The most distinctive residue of this site is an arginine, the one firmly positive side chain on a surface that is otherwise largely greasy or neutral. The target is a nucleotidyltransferase domain-containing protein from a Burkholderiales bacterium, and the binder is a nanobody. Every structure and every binding outcome described here was computed; none of it was measured at the bench.

Target sequence: MTPSEALNLHREALRQLCRSYGFARPCVFGSVLTHTDTEDSDLDLLVESQDGTTLFTLAGLEQDAQVLTGVRVSVLTPGFLSPKYRDRVMRQAEPL

Starting nanobody: EVQLVESGGGLVQAGGSLRLSCVASGITFNEQVQAWYRQPPGNERDWVATIVFMIRLYADSVKGRFTVSRDNAKNTLYLQMNSLEPEDTATYYCWDPEYDIWGQGTLVTVSS

Modelled complex:
Amino acid sequence: MTPSEALNLHREALRQLCRSYGFARPCVFGSVLTHTDTEDSDLDLLVESQDGTTLFTLAGLEQDAQVLTGVRVSVLTPGFLSPKYRDRVMRQAEPL
Amino acid sequence: EVQLVESGGGLVQAGGSLRLSCVASGITFNEQVQAWYRQPPGNERDWVATIVFMIRLYADSVKGRFTVSRDNAKNTLYLQMNSLEPEDTATYYCWDPEYDIWGQGTLVTVSS
């Protein structure tokens, strides 16, 4: 199953999962948006860092999202992106 | 043979309650993920609720009124529906994403 296929099946449930972690406006980015995703690709999520957000918070969300969708999920905040990549990702990202 | 069988649908007045059941046979439910969807008459299938481990997720339209739960000993997924509205009228389906199988559905009709 590709990330695009998983997103088609699970989009709203995944949005609510992100909200349950306190992330009100999760976004998707990366290969799903460019239609270059394969079965080896991650589903890339972008969330806004908040007070209390830790690496454990993000890892927990990634684990639950992988269980929910059946695909590997990467959850990032803008601060984890290299400066060159950050500008492109922030412009291309779409609401989950 | 893998099967999901929903039950518990029926006619109920607005404000009423129903509990739906979905019994799996031929598999043990994936203890991680099961979901409820519904198809209103003449419309596409909409997501209702999902259980992920201990986390329960709901569509905005049903939050606070519906509760999803799972009884692993009975291999059964439940949907408790309270404060039903005419807009909840639909055929309700159980789904197991691991096997990508759906039940046949159970009709819920909410009269005003």

Binder residues are numbered sequentially along the chain shown, not by an antibody scheme.

That arginine is the target's Arg19. In the starting model, the binder's Asp60 formed a salt bridge with it and also hydrogen-bonded to the target's Gln16, as did the binder's Lys63. Nearby, the binder's Trp47 packed on Glu12, Ala13 and Gln16, and Leu57 on Gln16 and Leu17. Ile55 also packed on Leu17, while Val33, Val52 and Phe53 covered Val67, with Val33 reaching Leu68 too. At the other edge, Trp95 lay against Leu9 and His10, Pro97 against His10, and Tyr37 hydrogen-bonded to the backbone of Leu9.

The first variant combined V33A in CDR1 with Y58R in CDR2. It was predicted to bind more weakly than the starting design, which stayed the parent. Val33 had packed on the target's Val67 and Leu68, whereas Tyr58 had only grazed Gln16. The model gave no dependable placement for the new side chains. Alanine offers less greasy surface than valine, which may have contributed, but the two mutations weren't separated.

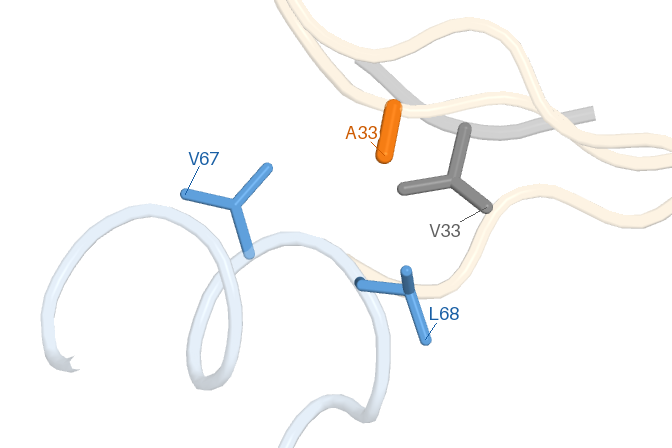
V33A in close-up, with the old side chain gray, the new one orange and the target's Val67 and Leu68 blue. Throughout, dashed lines are the polar contacts of just the one model drawn; only those that persist from model to model count as bonds in the text.

V33T came next, paired with F53Y in CDR2. The modelled interface deteriorated, and the parent was kept. Both original side chains had packed on the target's Val67, and Val33 on Leu68 as well. Each replacement put a hydroxyl group on a side chain facing that greasy surface, a plausible cost, though the variant had no reliable pose to show where those groups went.

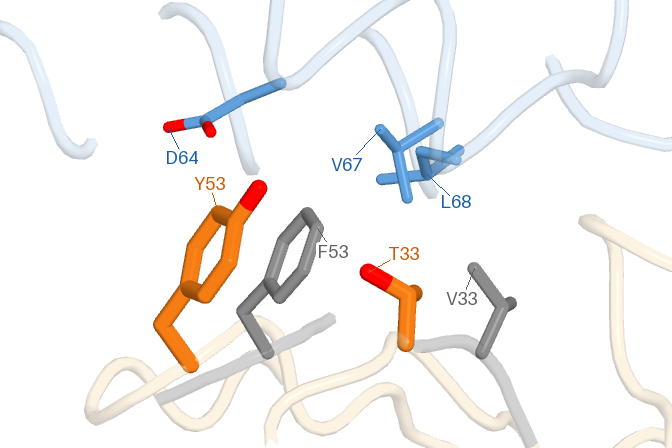
V33T and F53Y in close-up, with the target's Asp64, Val67 and Leu68.

Another variant carried V33N in CDR1 with V52F and Y58W in CDR2. Its predicted affinity rose, so all three mutations went into the new parent. Asn33 exchanged valine's packing for a hydrogen bond to the backbone of the target's Leu68. Phe52 packed on Leu17, Asp64, Val67 and Leu68, where Val52 had reached only Val67. Trp58 still just brushed Gln16, and Ile55 lost its packing on Leu17. The larger aromatic surface at 52 probably helped, but the score can't divide the credit.

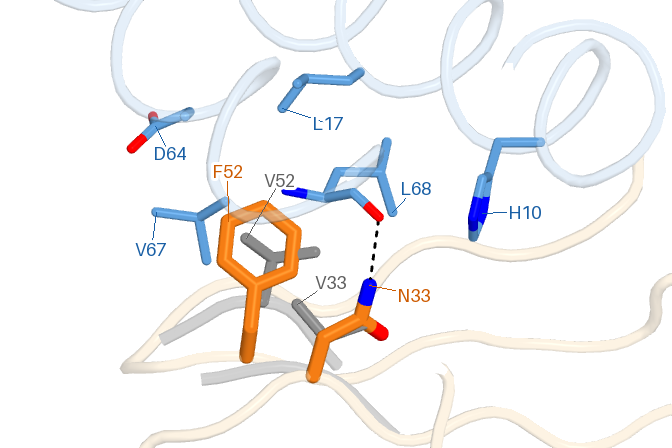
V33N and V52F in close-up, with the target's His10, Leu17, Asp64, Val67 and Leu68.

F52Y and F53Y in CDR2 were then combined with P97L in CDR3. This variant was far inferior by the score, and the parent didn't change. Phe52 had covered Leu17, Asp64, Val67 and Leu68, Phe53 had packed on Val67, and Pro97 had packed on His10. No trustworthy pose replaced those contacts. Adding polar hydroxyls against a mostly greasy patch could have hurt, but the share due to P97L is unknown.

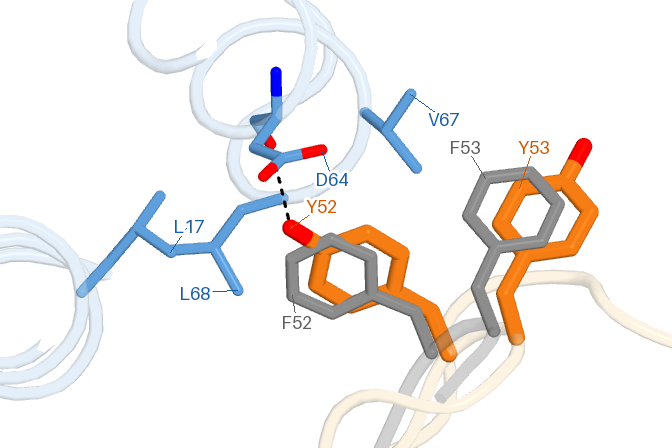
F52Y and F53Y in close-up, with the target's Leu17, Asp64, Val67 and Leu68.

F52Y returned in a variant with L57P, both in CDR2. The pair was predicted to be strongly deleterious, and the parent was retained. Phe52 still had its broad packing to lose, and Leu57 had been resting on the target's Ala13, Gln16 and Leu17. Proline restricts the backbone and has a smaller side chain than leucine, so it may have disturbed the loop as well as the packing. With no confident model of the variant, that remains an inference.

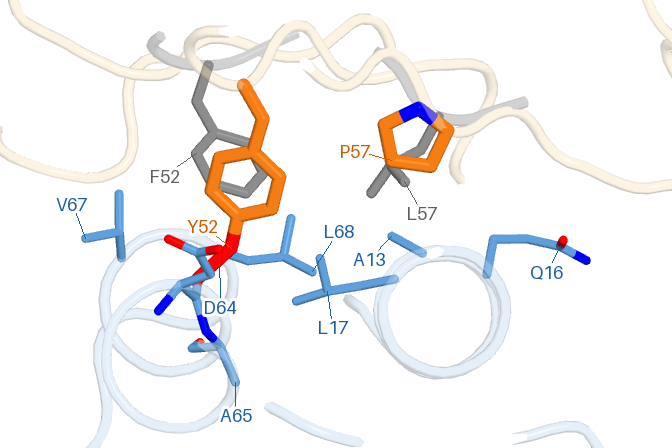
F52Y and L57P in close-up, with target residues including Ala13, Gln16, Leu17, Asp64, Val67 and Leu68.

The next variant joined F53R to W58Y, both in CDR2. It was predicted to bind more tightly, and both mutations were carried forward, which returned position 58 to its starting tyrosine. Phe53 had packed on the target's Val67; Arg53 kept that packing and added a salt bridge with Asp64. Tyr58 grazed Gln16 much as Trp58 had, while Lys63 of the binder showed a hydrogen bond to Gln16. Opposite charges at 53 and Asp64 offer a likely reason for the gain, although W58Y came along with it.

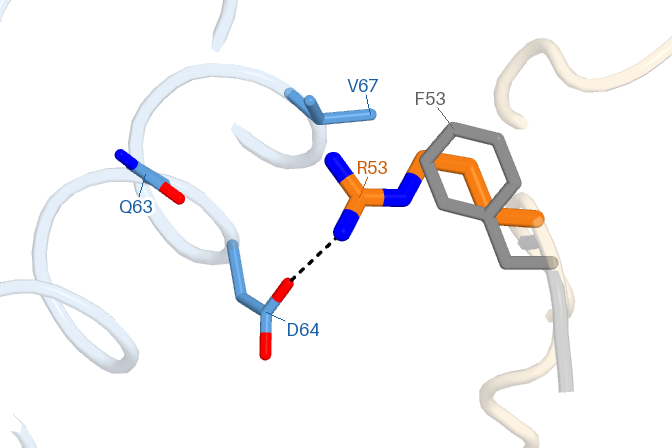
F53R in close-up, with the target's Gln63, Asp64 and Val67.

T50K in CDR2 was tested with W95Y in CDR3. Predicted affinity fell sharply, leaving the parent in place. Thr50 had made only slight contact with the target's Ala13 and Leu68, but Trp95 had packed on Leu9 and His10. Lysine is longer and charged, and tyrosine has a smaller aromatic surface than tryptophan. Either change could have been costly; the model offered no firm pose to choose between them.

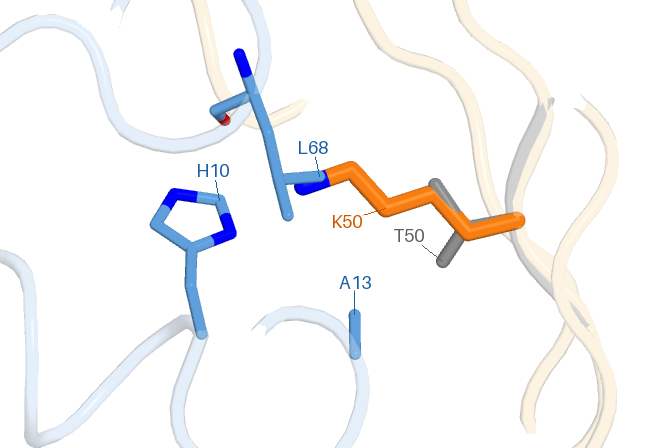
T50K laid onto the parent's pose, with the target's His10, Ala13 and Leu68.

A triple variant in CDR2 brought together F52R, L57P and Y58F. The modelled interface deteriorated badly, and the parent stood. Phe52 and Leu57 had provided much of the packing on the target's Leu17 and its neighbors, whereas Tyr58 had barely met Gln16. Swapping a greasy ring for a charged side chain at 52 is a reasonable suspect, with proline at 57 another. Neither was tested alone.

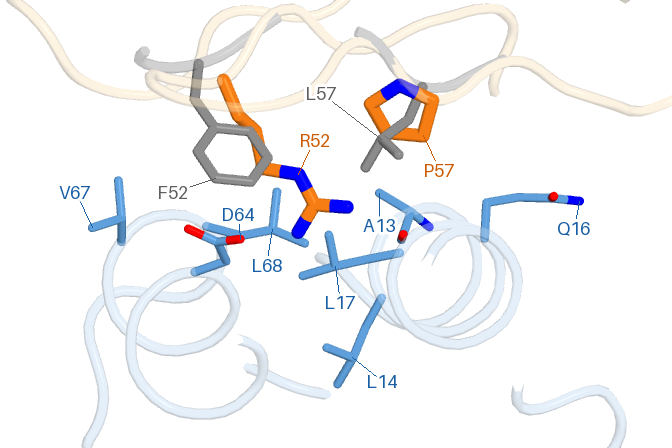
F52R and L57P laid onto the parent's pose, with target residues including Ala13, Gln16, Leu17, Asp64, Val67 and Leu68.

L57M and Y58N, neighbors in CDR2, made up the following variant. It was predicted to be much weaker, so neither mutation was kept. Leu57 had packed on the target's Ala13, Gln16 and Leu17, and Tyr58 had touched Gln16 only lightly. Methionine is also greasy, so a simple loss of hydrophobic character at 57 doesn't account for the size of the drop, and no reliable pose was available to settle it.

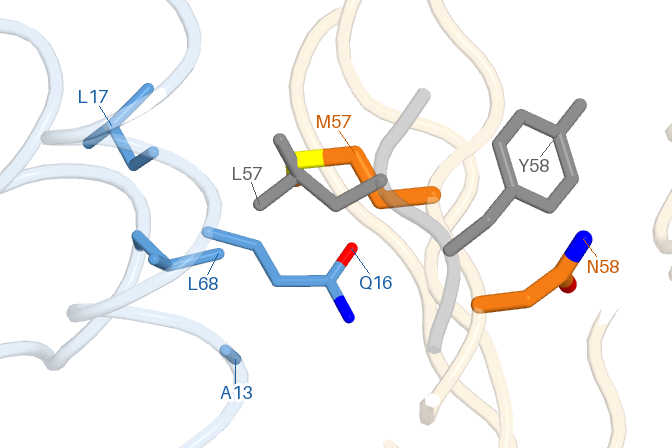
L57M and Y58N in close-up, with the target's Ala13, Gln16, Leu17 and Leu68.

L57M was also tried with R53E, again in CDR2. By the score this variant was far inferior to the parent, which remained unchanged. Arg53 had held a salt bridge with the target's Asp64 and packed on Val67, while Leu57 had covered Ala13, Gln16 and Leu17. Glutamate carries the same negative charge as Asp64, so repulsion there is a sensible inference, but the methionine may have contributed.

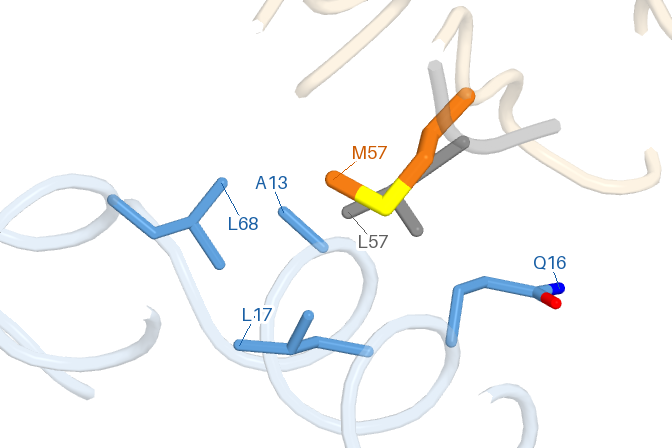
L57M in close-up, with the target's Ala13, Gln16, Leu17 and Leu68.

N33Y in CDR1 and R53F in CDR2 formed another pair. They were predicted to be markedly deleterious together, and the parent was kept. Asn33 had hydrogen-bonded to the backbone of the target's Leu68, and Arg53 had paired with Asp64 while packing on Val67. Phenylalanine can't form that salt bridge, and tyrosine is much bulkier than asparagine. The new arrangement wasn't modelled with confidence.

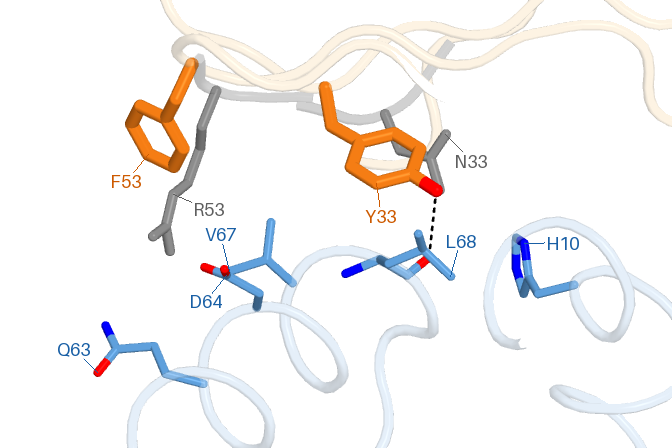
N33Y and R53F in close-up, with the target's His10, Gln63, Asp64, Val67 and Leu68.

T50W, F52Y and L57Y were introduced together in CDR2. Predicted affinity dropped by a large margin, and none of the three was retained. Thr50 had lightly touched the target's Ala13 and Leu68, Phe52 had packed across Leu17, Asp64, Val67 and Leu68, and Leu57 had covered Ala13, Gln16 and Leu17. Two of the replacements were much bulkier than the originals, so crowding may have played a part, but no dependable pose confirmed it.

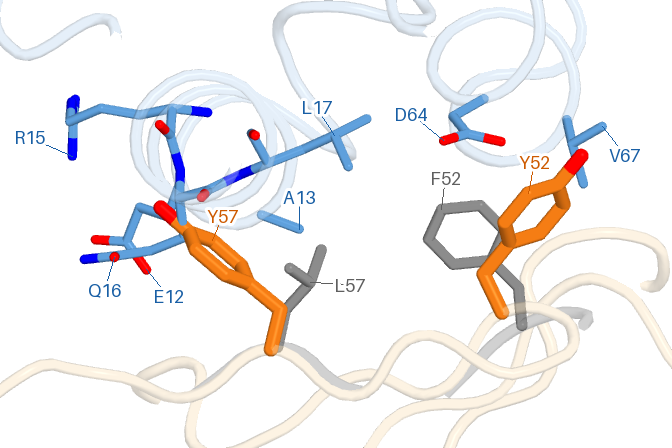
F52Y and L57Y laid onto the parent's pose, with target residues including Glu12, Ala13, Gln16, Leu17, Asp64 and Val67.

The next variant carried N33L in CDR1 with R53F and I55M in CDR2. It was predicted to bind far more weakly, and the parent held. Leu33 packed on the target's Val67 and Leu68 in place of asparagine's hydrogen bond to the Leu68 backbone. Phe53 found no steady partner where Arg53 had bridged to Asp64, and Met55 kept Ile55's packing on Leu17 but not on Asp64. Elsewhere, Phe52 lost its packing on Leu17, Val67 and Leu68. The binder's Tyr37 gained a hydrogen bond to His10, and the backbone of Asp60 gained one to Glu12, though this also brought two negative side chains close together. Lost packing and charge pairing plausibly outweighed the gains.

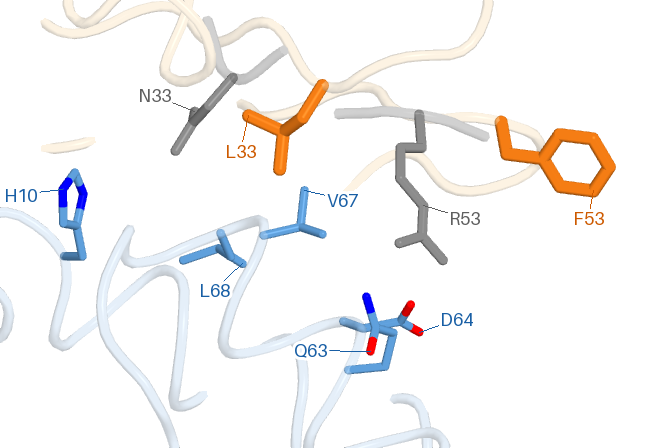
N33L and R53F in close-up, with the target's His10, Gln63, Asp64, Val67 and Leu68.

E31D in CDR1 was paired with R56E in CDR2. The variant was superior by the score, and both mutations joined the parent. Neither Glu31 nor Arg56 had a steady contact with the target, and neither did Asp31 or Glu56. The contacts therefore don't explain the improvement, nor do they show which mutation mattered.

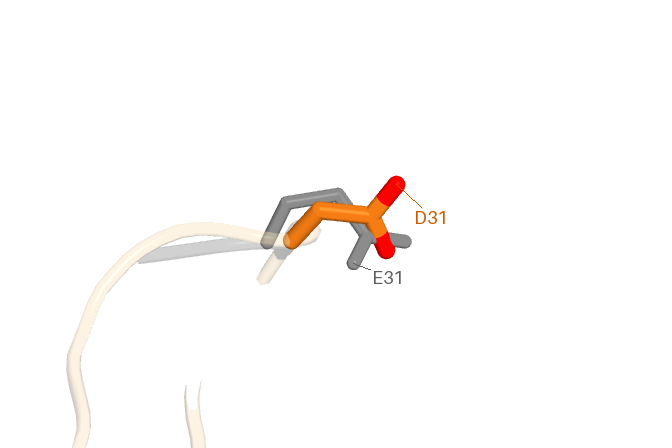
E31D in close-up, with no target residue near enough to be drawn.

R53K and L57P were then combined in CDR2. The modelled interface became much worse, and the parent was preserved. Arg53 had formed its salt bridge with the target's Asp64, and Leu57 had packed on Ala13, Gln16 and Leu17. Lysine keeps the positive charge, so loss of charge can't be the reason. The proline is a likelier culprit, but without a confident pose or a separate test, lysine isn't cleared.

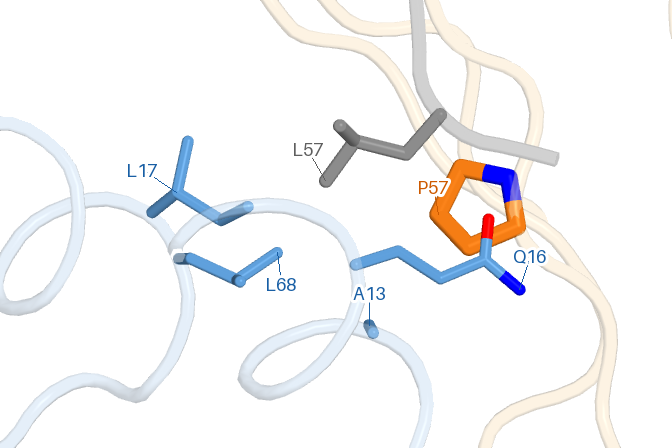
L57P in close-up, with the target's Ala13, Gln16, Leu17 and Leu68.

N30G in CDR1 was joined by M54S in CDR2. The combination was predicted to be beneficial, and both mutations were accepted. Asn30 and Met54 had made no steady contact with the target, and Gly30 and Ser54 made none either. Once more, the modelled contacts leave the gain unexplained and the credit undivided.

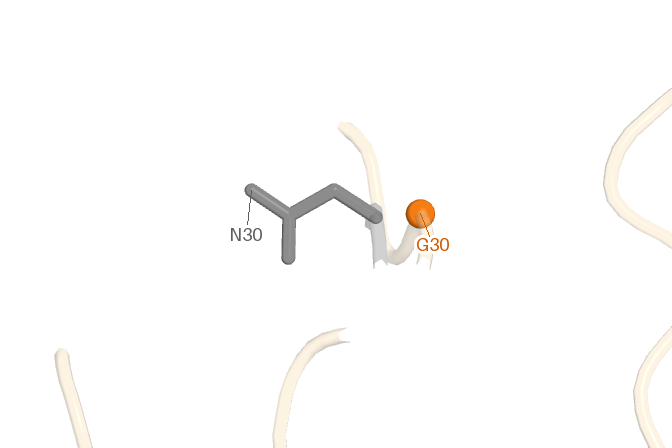
N30G in close-up, with no target residue near enough to be drawn.

That variant was the overall best, with a predicted affinity far above the starting design's. Relative to the start it carried N30G, E31D, V33N, V52F, F53R, M54S and R56E.

Best design: EVQLVESGGGLVQAGGSLRLSCVASGITFGDQNQAWYRQPPGNERDWVATIFRSIELYADSVKGRFTVSRDNAKNTLYLQMNSLEPEDTATYYCWDPEYDIWGQGTLVTVSS

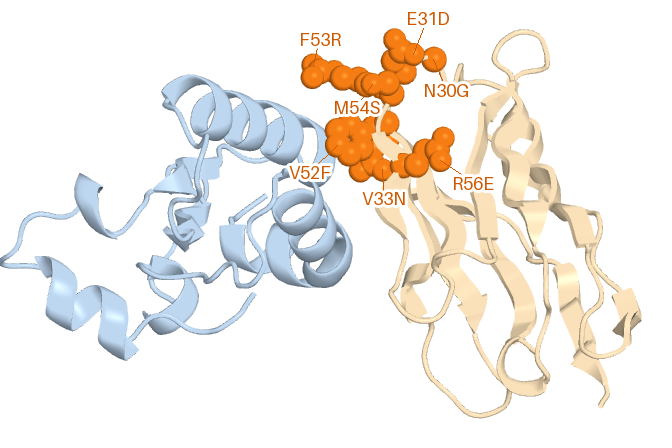
The whole final complex, with the target pale blue, the binder pale orange and the side chains that differ from the start shown as orange spheres.

Overall, the predictions favored a binder with a greasy center and well-placed polar and charged contacts around it. Position 52 called for a broad, purely hydrophobic ring: phenylalanine packed on the target's Leu17, Asp64, Val67 and Leu68, while every variant with tyrosine or arginine there did far worse, always alongside other mutations. Position 57 favored leucine against Ala13, Gln16 and Leu17. Proline, methionine and tyrosine all appeared in much weaker variants, though never alone.

At 53, arginine suited the target's Asp64. Glutamate is best avoided there on charge grounds, while lysine remains unresolved because it was tested only with L57P. At 33, asparagine's hydrogen bond to the Leu68 backbone accompanied a gain, and alanine, threonine, tyrosine and leucine all appeared in poorer combinations. Threonine is polar too, so polarity alone isn't a sufficient rule.

The predictions also support keeping the aromatic Trp95 and the compact Pro97 near His10, and a small threonine at 50, although the evidence against their replacements came from combined mutations. Trp47, Tyr37, Asp60 and Lys63 were never varied, but their modelled contacts make them sensible to preserve, especially Asp60 opposite Arg19. Position 58 made only light contact and appeared as both tyrosine and tryptophan in improved designs. Changes at 30, 31, 54 and 56 accompanied predicted gains without touching the target, so they're worth exploring, but they don't yet teach a contact rule.